# Substitutions in a nanobody designed against ferredoxin

Target, ferredoxin: MTHVVTEACIACKHTDCVDVCPTDAFRAGKNMLVIDPDECIDCAVCVAECPVEAIYAEEDVPPDQQEYLQLNADLAPRWPVISRKKPALPEAEHWGAVRDKRAMLDPRAENEESDENQAA

Starting nanobody (numbered sequentially, not by an antibody scheme): EVQLVESGGGVVQPGGSLRLSCAASGFTFSILDMYWYRQAAGIERELIASIISSGSTYYVDSVKGRFTISRDNSENTMYLQMNSLRAEDTGLYYCATLIYIGGDLVVVWGQGTLVTVSS

In silico complex, binder last:
Amino acid sequence: MTHVVTEACIACKHTDCVDVCPTDAFRAGKNMLVIDPDECIDCAVCVAECPVEAIYAEEDVPPDQQEYLQLNADLAPRWPVISRKKPALPEAEHWGAVRDKRAMLDPRAENEESDENQAA
Amino acid sequence: EVQLVESGGGVVQPGGSLRLSCAASGFTFSILDMYWYRQAAGIERELIASIISSGSTYYVDSVKGRFTISRDNSENTMYLQMNSLRAEDTGLYYCATLIYIGGDLVVVWGQGTLVTVSS
């Protein structure tokens, strides 16, 4: 059993949950976090830490957000580990109140395409 | 193999229009989530518009109302209609998709098409 980061995290990335994860199971994309189900120990400590309530136990994921179960599992190997809390994204408070953000998800890893090698 | 090829870039005057195309091959187009990114010189590549398989769209504020993303599943092609172009729209425009290759979910990129807006 695992925990799942769902749509509410998109464009917010508060990262309060990261500091309380005992196994560093969180991975960072450009505008969202995901949980690696292979590293998650199902402790549930992160659920209450998320200001936008984006994190659910696997069995509690809403029916309309079930796709995030597979998205977390599949994106986690592609995105870098995040082990320390960082500032939320610039307009996180605004975006925390917005629904239907699936199209806004940026699939890139947090460190992808920001290298000067890409800009050359 | 999965391939994305952009076309339609060029040089236009401010206020002009361009239509970019992104032709996809090697995968079932109708299930793809498709993205347009842009990169100006010296700036990080940015997501500017997307259209997911359900048809839902997203635009960053700087292009909203001027750019329109669309897809034609019968032609395996995504489009970006760019109207009222401004100098700050100058850059390389990339299409991208999020797809499974060999069981791994990865981002596949096109090569980019150059848009230059200058008087």

All structures and changes in binding described here are computational predictions, not measurements.

## CDR2 and its neighbours

The assessment of Ile52Thr/Leu98Trp is a large predicted loss of affinity relative to the starting design, which serves as the template until a variant outranks it. In the binder's CDR2, Ile52 lies against target Arg102 and Ala103, whereas threonine reaches only Ala103. In CDR3, Trp98 keeps the leucine's contact with target Pro107 and adds Leu71, Leu75 and Leu105. Broader contact thus need not mean a better design, although this pair cannot show which substitution is responsible.

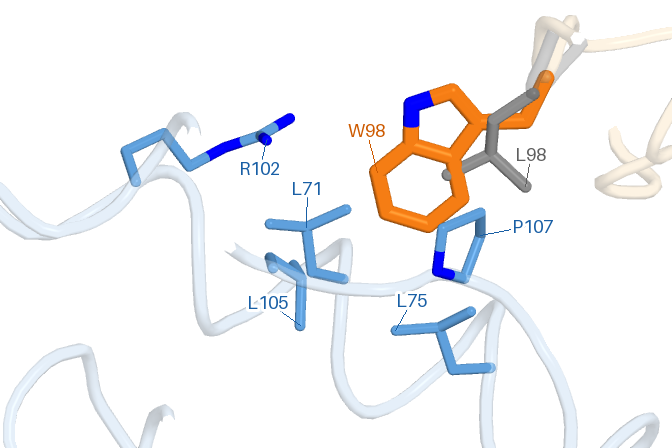
Leu98Trp is shown with the old side chain in gray, the new one in orange, and target Leu71, Leu75, Arg102, Leu105 and Pro107 in blue. The close-ups each come from a single predicted structure, whose polar contacts are dashed; the description keeps to bonds found in a majority of the models.

Following Ser50Met, the complex shows severely impaired predicted binding. The hydroxyl of Ser50, in CDR2, hydrogen-bonds to the backbone of target Ala103. With methionine, the binder cannot be placed reliably on the target. A long side chain without a hydroxyl is probably ill suited to such a close approach to the main chain.

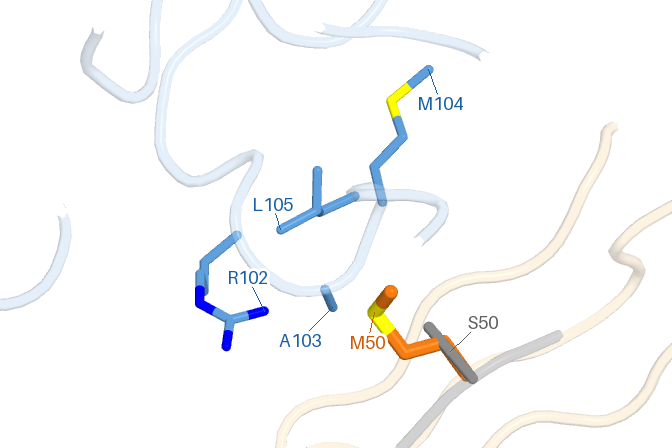
Ser50Met is overlaid on the template's pose beside target Arg102, Ala103, Met104 and Leu105.

What Ile52Thr/Ile101Val does is sharply reduce predicted binding. Thr52 again keeps target Ala103 and gives up Arg102, while CDR3 position 101 has no persistent contact with the target as either isoleucine or valine. Suspicion therefore falls on position 52.

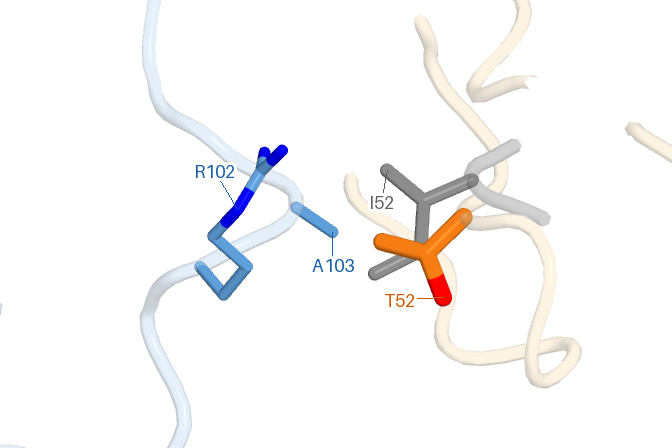
Ile52Thr is shown with target Arg102 and Ala103.

Ile52Thr alone is judged a large loss in predicted affinity. The isoleucine's contacts with target Arg102 and Ala103 give way to an uncertain binding mode. This substitution is sufficient for a drop like those of both double variants, leaving the effects of Leu98Trp and Ile101Val unresolved. The smaller, more polar threonine plausibly covers less of the alanine and the arginine's aliphatic stem.

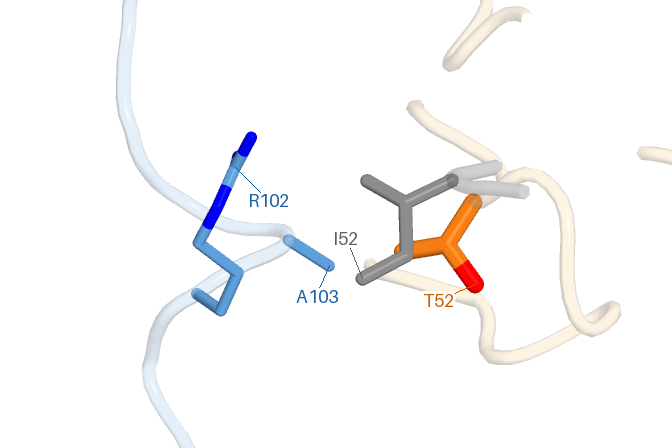
Ile52Thr is superimposed on the template's pose near target Arg102 and Ala103.

After Tyr58Met, modelled binding is greatly weakened. Tyr58 of CDR2 rests on target Ala103 and Met104, and no dependable arrangement of the complex emerges with methionine. A flexible chain may be a poor replacement for a broad, rigid ring, even though it is hydrophobic.

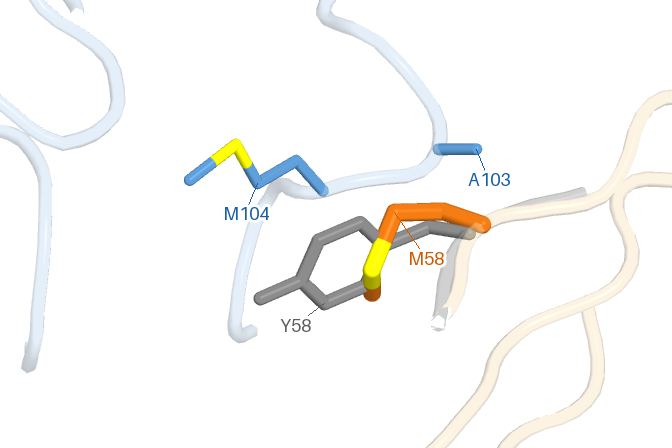
Tyr58Met is placed on the template's pose next to target Ala103 and Met104.

The effect of Ser50Tyr is to cut predicted binding steeply. The binder's position becomes ill defined, so no replacement for the serine's hydrogen bond to target Ala103 can be identified. Tyrosine does have a hydroxyl, but probably holds it too far out to serve the same purpose.

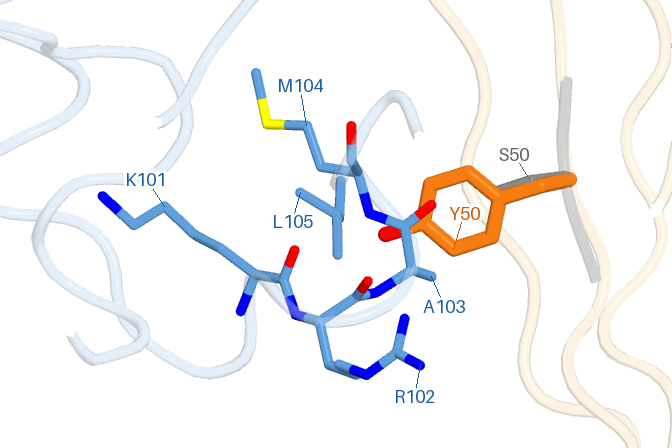
Ser50Tyr is overlaid on the template's pose along target Lys101 to Leu105.

For Tyr58His, the expectation is a large loss of affinity. Histidine still meets target Ala103 and Met104, but the binder shifts on the target. The unchanged partners do not explain the loss, though the shift suggests that a smaller, more polar ring seats differently.

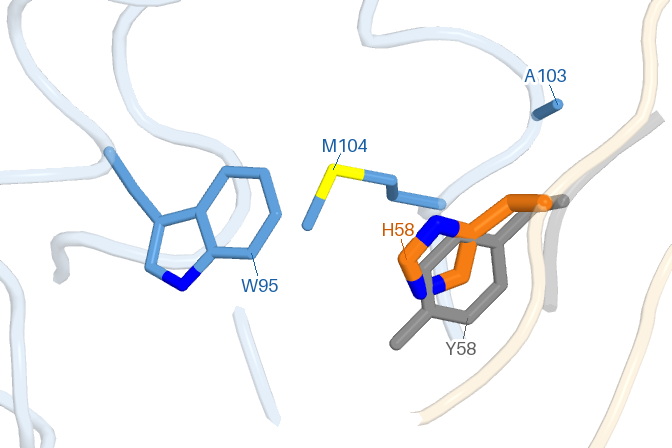
Tyr58His appears with target Trp95, Ala103 and Met104.

Following Ser50Asn, the modelled complex shows much poorer binding and has no well-determined geometry. Asparagine can donate a hydrogen bond, as serine presumably does to the backbone of target Ala103, so polarity alone seems insufficient. Together with methionine and tyrosine, it points to limited room at this position.

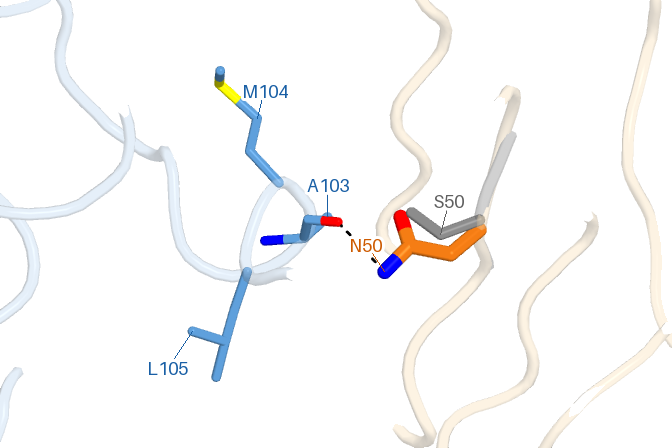
Ser50Asn is shown beside target Ala103, Met104 and Leu105.

## CDR1 and CDR3 at target Pro107 and the Asp74 helix

What Tyr35Leu/Ser56Val does is lower predicted binding substantially. Tyr35 of CDR1 lies against target Pro107, whereas leucine makes no lasting contact, and the binder moves. Position 56 in CDR2 only grazes target Ala103 before and after. Aromatic rings pair well with proline, making loss of the tyrosine the likelier cause, but neither substitution is tested alone.

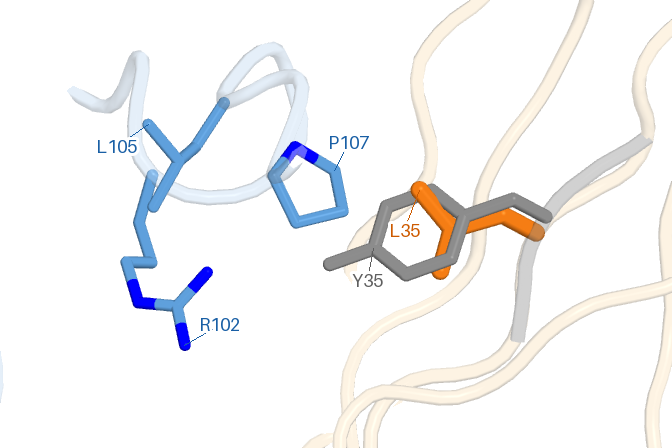
Tyr35Leu is shown with target Arg102, Leu105 and Pro107.

Leu105Trp is assessed as a loss in predicted affinity, though a less severe one. The binder's Leu105, in CDR3, sits against Asp74 and Leu75 of a target helix. Tryptophan hydrogen-bonds to Asp74, contacts both Asp74 and Arg78, and has a backbone hydrogen bond with Arg78. However, it leaves Leu75, and binder Tyr100 loses its hydrogen bond and packing with Asp74. The bulky indole appears to gain its contacts at a neighbour's expense.

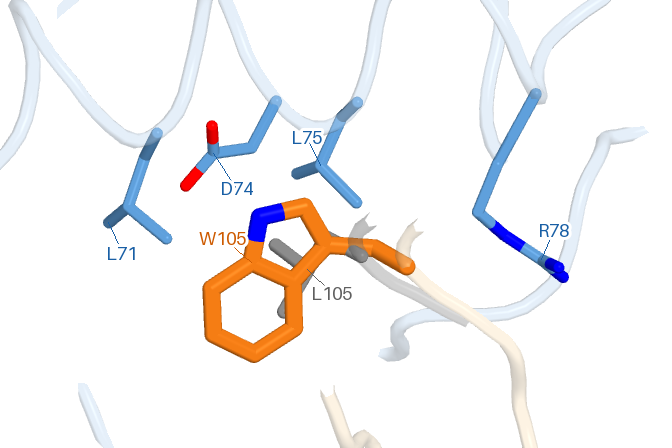
Binder Leu105Trp is shown against target Leu71, Asp74, Leu75 and Arg78.

With Leu98Asp, the complex shows strongly impaired computed binding. Leu98 provides a nonpolar contact for target Pro107, and the aspartate variant yields no trustworthy placement. The cost of burying a carboxylate against a proline ring is a reasonable explanation.

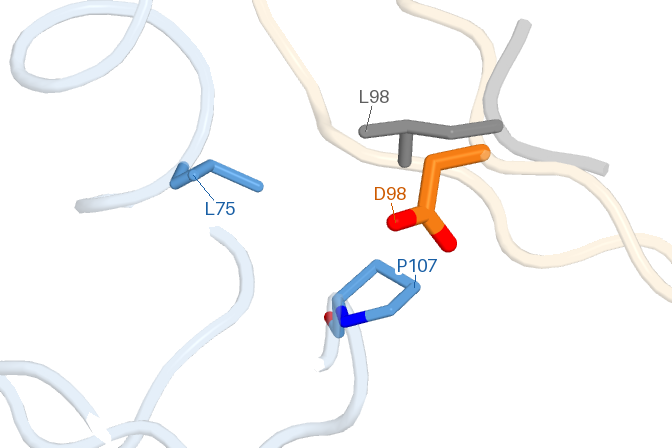
Leu98Asp is superimposed on the template's pose with target Leu75 and Pro107.

The effect of Val107Phe is to strengthen predicted binding, and this variant becomes the template. Val107 of the binder's CDR3 touches target Pro107. Phenylalanine preserves that contact and extends to target Arg108, which may account for the gain in this background.

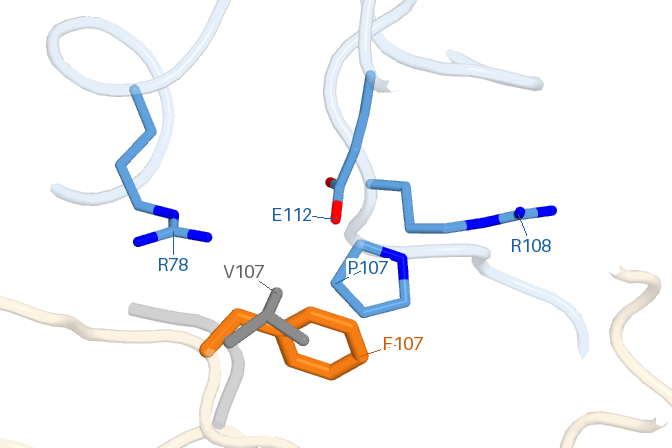
Binder Val107Phe is shown among target Arg78, Pro107, Arg108 and Glu112.

## CDR2 and loop positions outside the contact surface

The prediction for Tyr58Asn, made on the Phe107 template, is a large loss of affinity. The ring that covers target Ala103 and Met104 is removed, and the binding mode is unresolved. A short amide probably offers too little surface to these nonpolar residues.

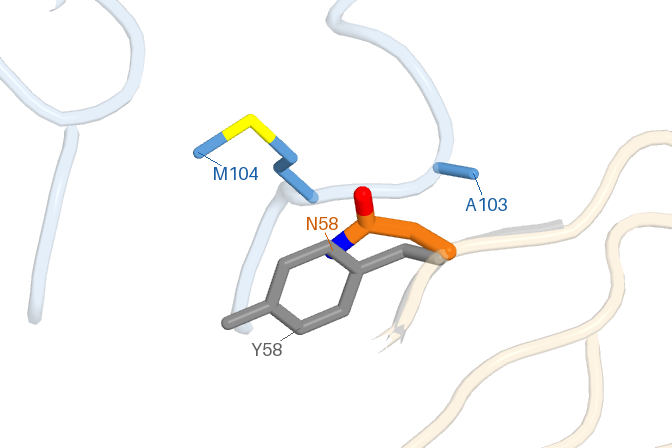
Tyr58Asn appears beside target Ala103 and Met104.

Following Tyr58Leu, predicted binding is far weaker. Leucine is chemically compatible with target Ala103 and Met104, yet the binder again has no reliable orientation. Taken with methionine, histidine and asparagine, this suggests that the size and flat shape of tyrosine matter beyond hydrophobicity or aromaticity alone.

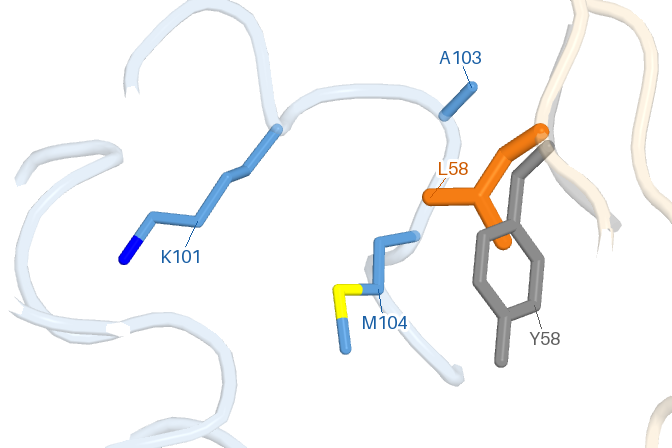
Tyr58Leu is overlaid on the template's pose near target Lys101, Ala103 and Met104.

What Met34Val/Ile99Thr does is improve predicted binding, and both substitutions pass into the template. Neither position 34 in CDR1 nor position 99 in CDR3 contacts the target consistently, before or after. Elsewhere, binder Leu105 loses a backbone hydrogen bond with target Arg78, and Phe107 no longer reaches target Arg108. The contacts do not explain the gain. An effect on loop conformation is possible, but cannot be assigned to either substitution.

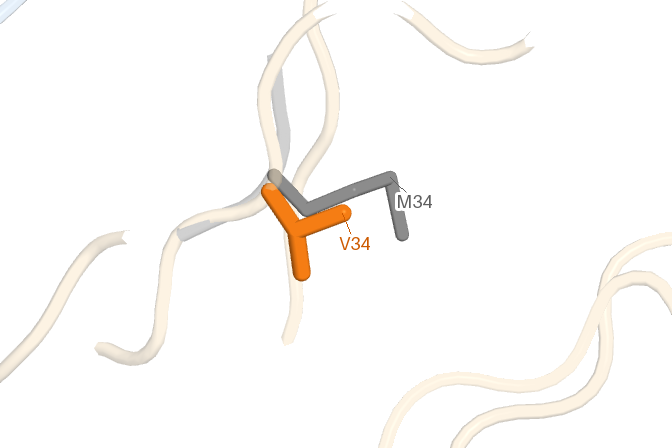
Met34Val is shown with no target residue near enough to draw.

Ser50Thr/Ile52Phe is expected to bring a large loss of affinity. The template's hydrogen bond to target Ala103 and its packing against Arg102 and Ala103 are replaced by a poorly defined complex. Both substitutions add bulk and may crowd this part of CDR2, although their separate contributions are unknown.

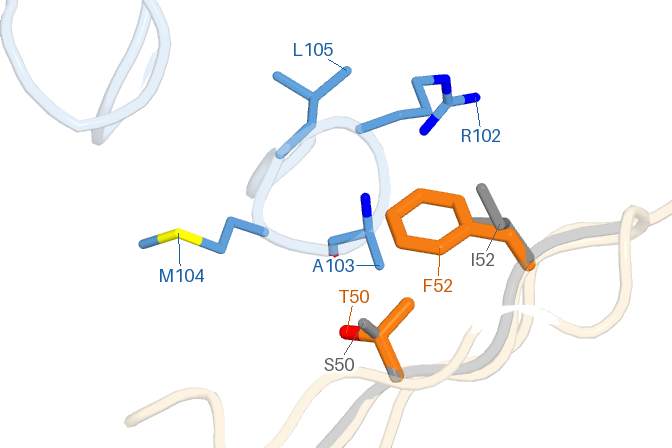
Ser50Thr/Ile52Phe is placed on the template's pose with target Arg102, Ala103, Met104 and Leu105.

## The CDR3 contact surface

After the reversion Phe107Val, the complex shows improved predicted binding, and valine is carried forward. In the presence of Val34 and Thr99, phenylalanine contacts only target Pro107, as valine does. The reversion also restores the backbone hydrogen bond between binder Leu105 and target Arg78. The preference at position 107 thus depends on context, perhaps because the larger ring is useful only when it reaches target Arg108.

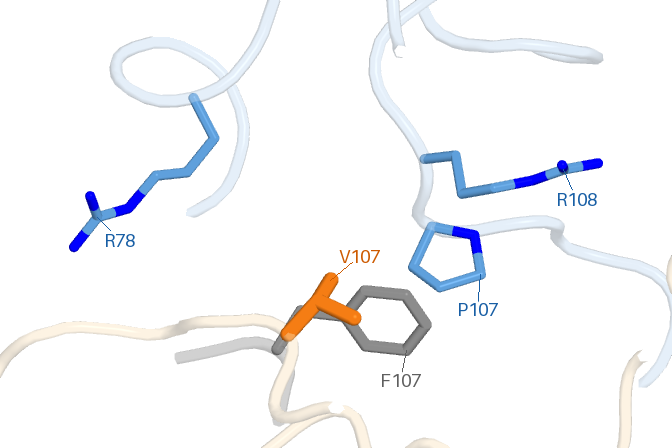
Binder Phe107Val is shown with target Arg78, Pro107 and Arg108.

The effect of Tyr100Trp is to reduce predicted binding, so the template keeps tyrosine. Tyr100 both lies against target Asp74 and hydrogen-bonds to it. Tryptophan touches target Gln70 and Asp74 but lacks that bond, and binder Leu105 loses contact with target Leu75. As at position 105, an indole seems to disturb the way these CDR3 residues share the helix.

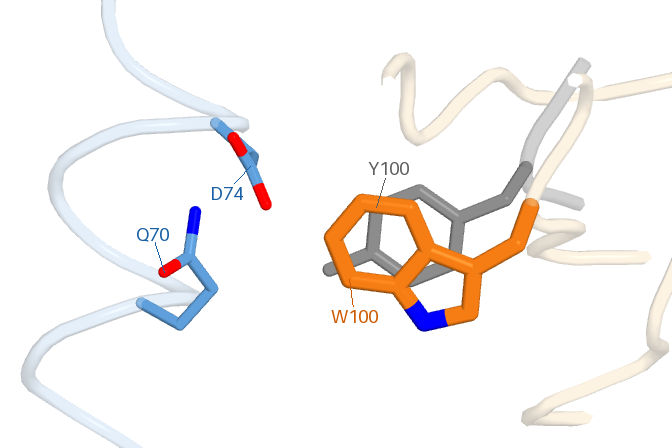
Tyr100Trp is shown beside target Gln70 and Asp74.

## The interface as a whole

The highest-ranked design is: EVQLVESGGGVVQPGGSLRLSCAASGFTFSILDVYWYRQAAGIERELIASIISSGSTYYVDSVKGRFTISRDNSENTMYLQMNSLRAEDTGLYYCATLTYIGGDLVVVWGQGTLVTVSS

It differs from the start only by Met34Val/Ile99Thr, since position 107 has returned to valine. Its predicted binding is far better than that of the start, and its interface is modelled with confidence.

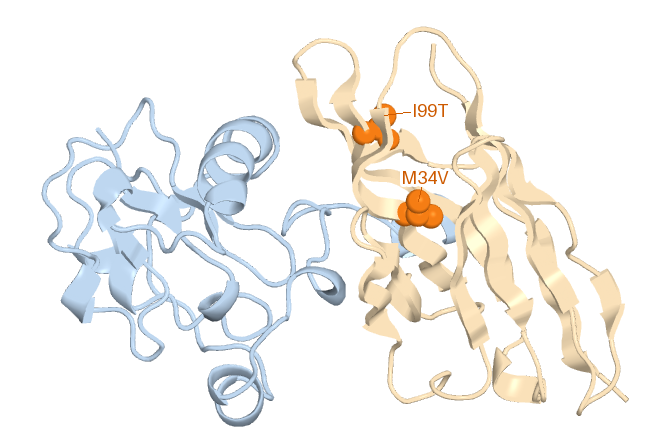
The whole complex is shown with the target in pale blue, the binder in pale orange and the side chains that differ from the start as orange spheres.

Along target Arg102 to Met104, the predictions favor a binder with a small hydroxyl side chain at position 50 (serine), a branched hydrophobic one at 52 (isoleucine) and a broad aromatic ring at 58 (tyrosine). Around target Pro107 they favor the aromatic and aliphatic surfaces of binder Tyr35, Leu98 and Val107, with Val34 and Thr99 together in the adjoining sequence. At the target's Asp74 helix, they favor the hydrogen-bonding Tyr100 paired with the moderately sized Leu105.

Other contacts support the modelled interface but are not tested by substitution. Binder Asp33 forms a salt bridge with target Arg102. Framework residues Tyr37, Gln39, Arg45, Leu47 and Trp109 between them engage target Asp106, Arg108, Glu112, Ser114 and Asp115.

The predictions disfavor enlarging binder Ser50, placing threonine at 52, exchanging Tyr58 for a smaller residue, introducing a negative charge at 98, and putting tryptophan at 100 or 105, where new contacts come at the cost of existing ones.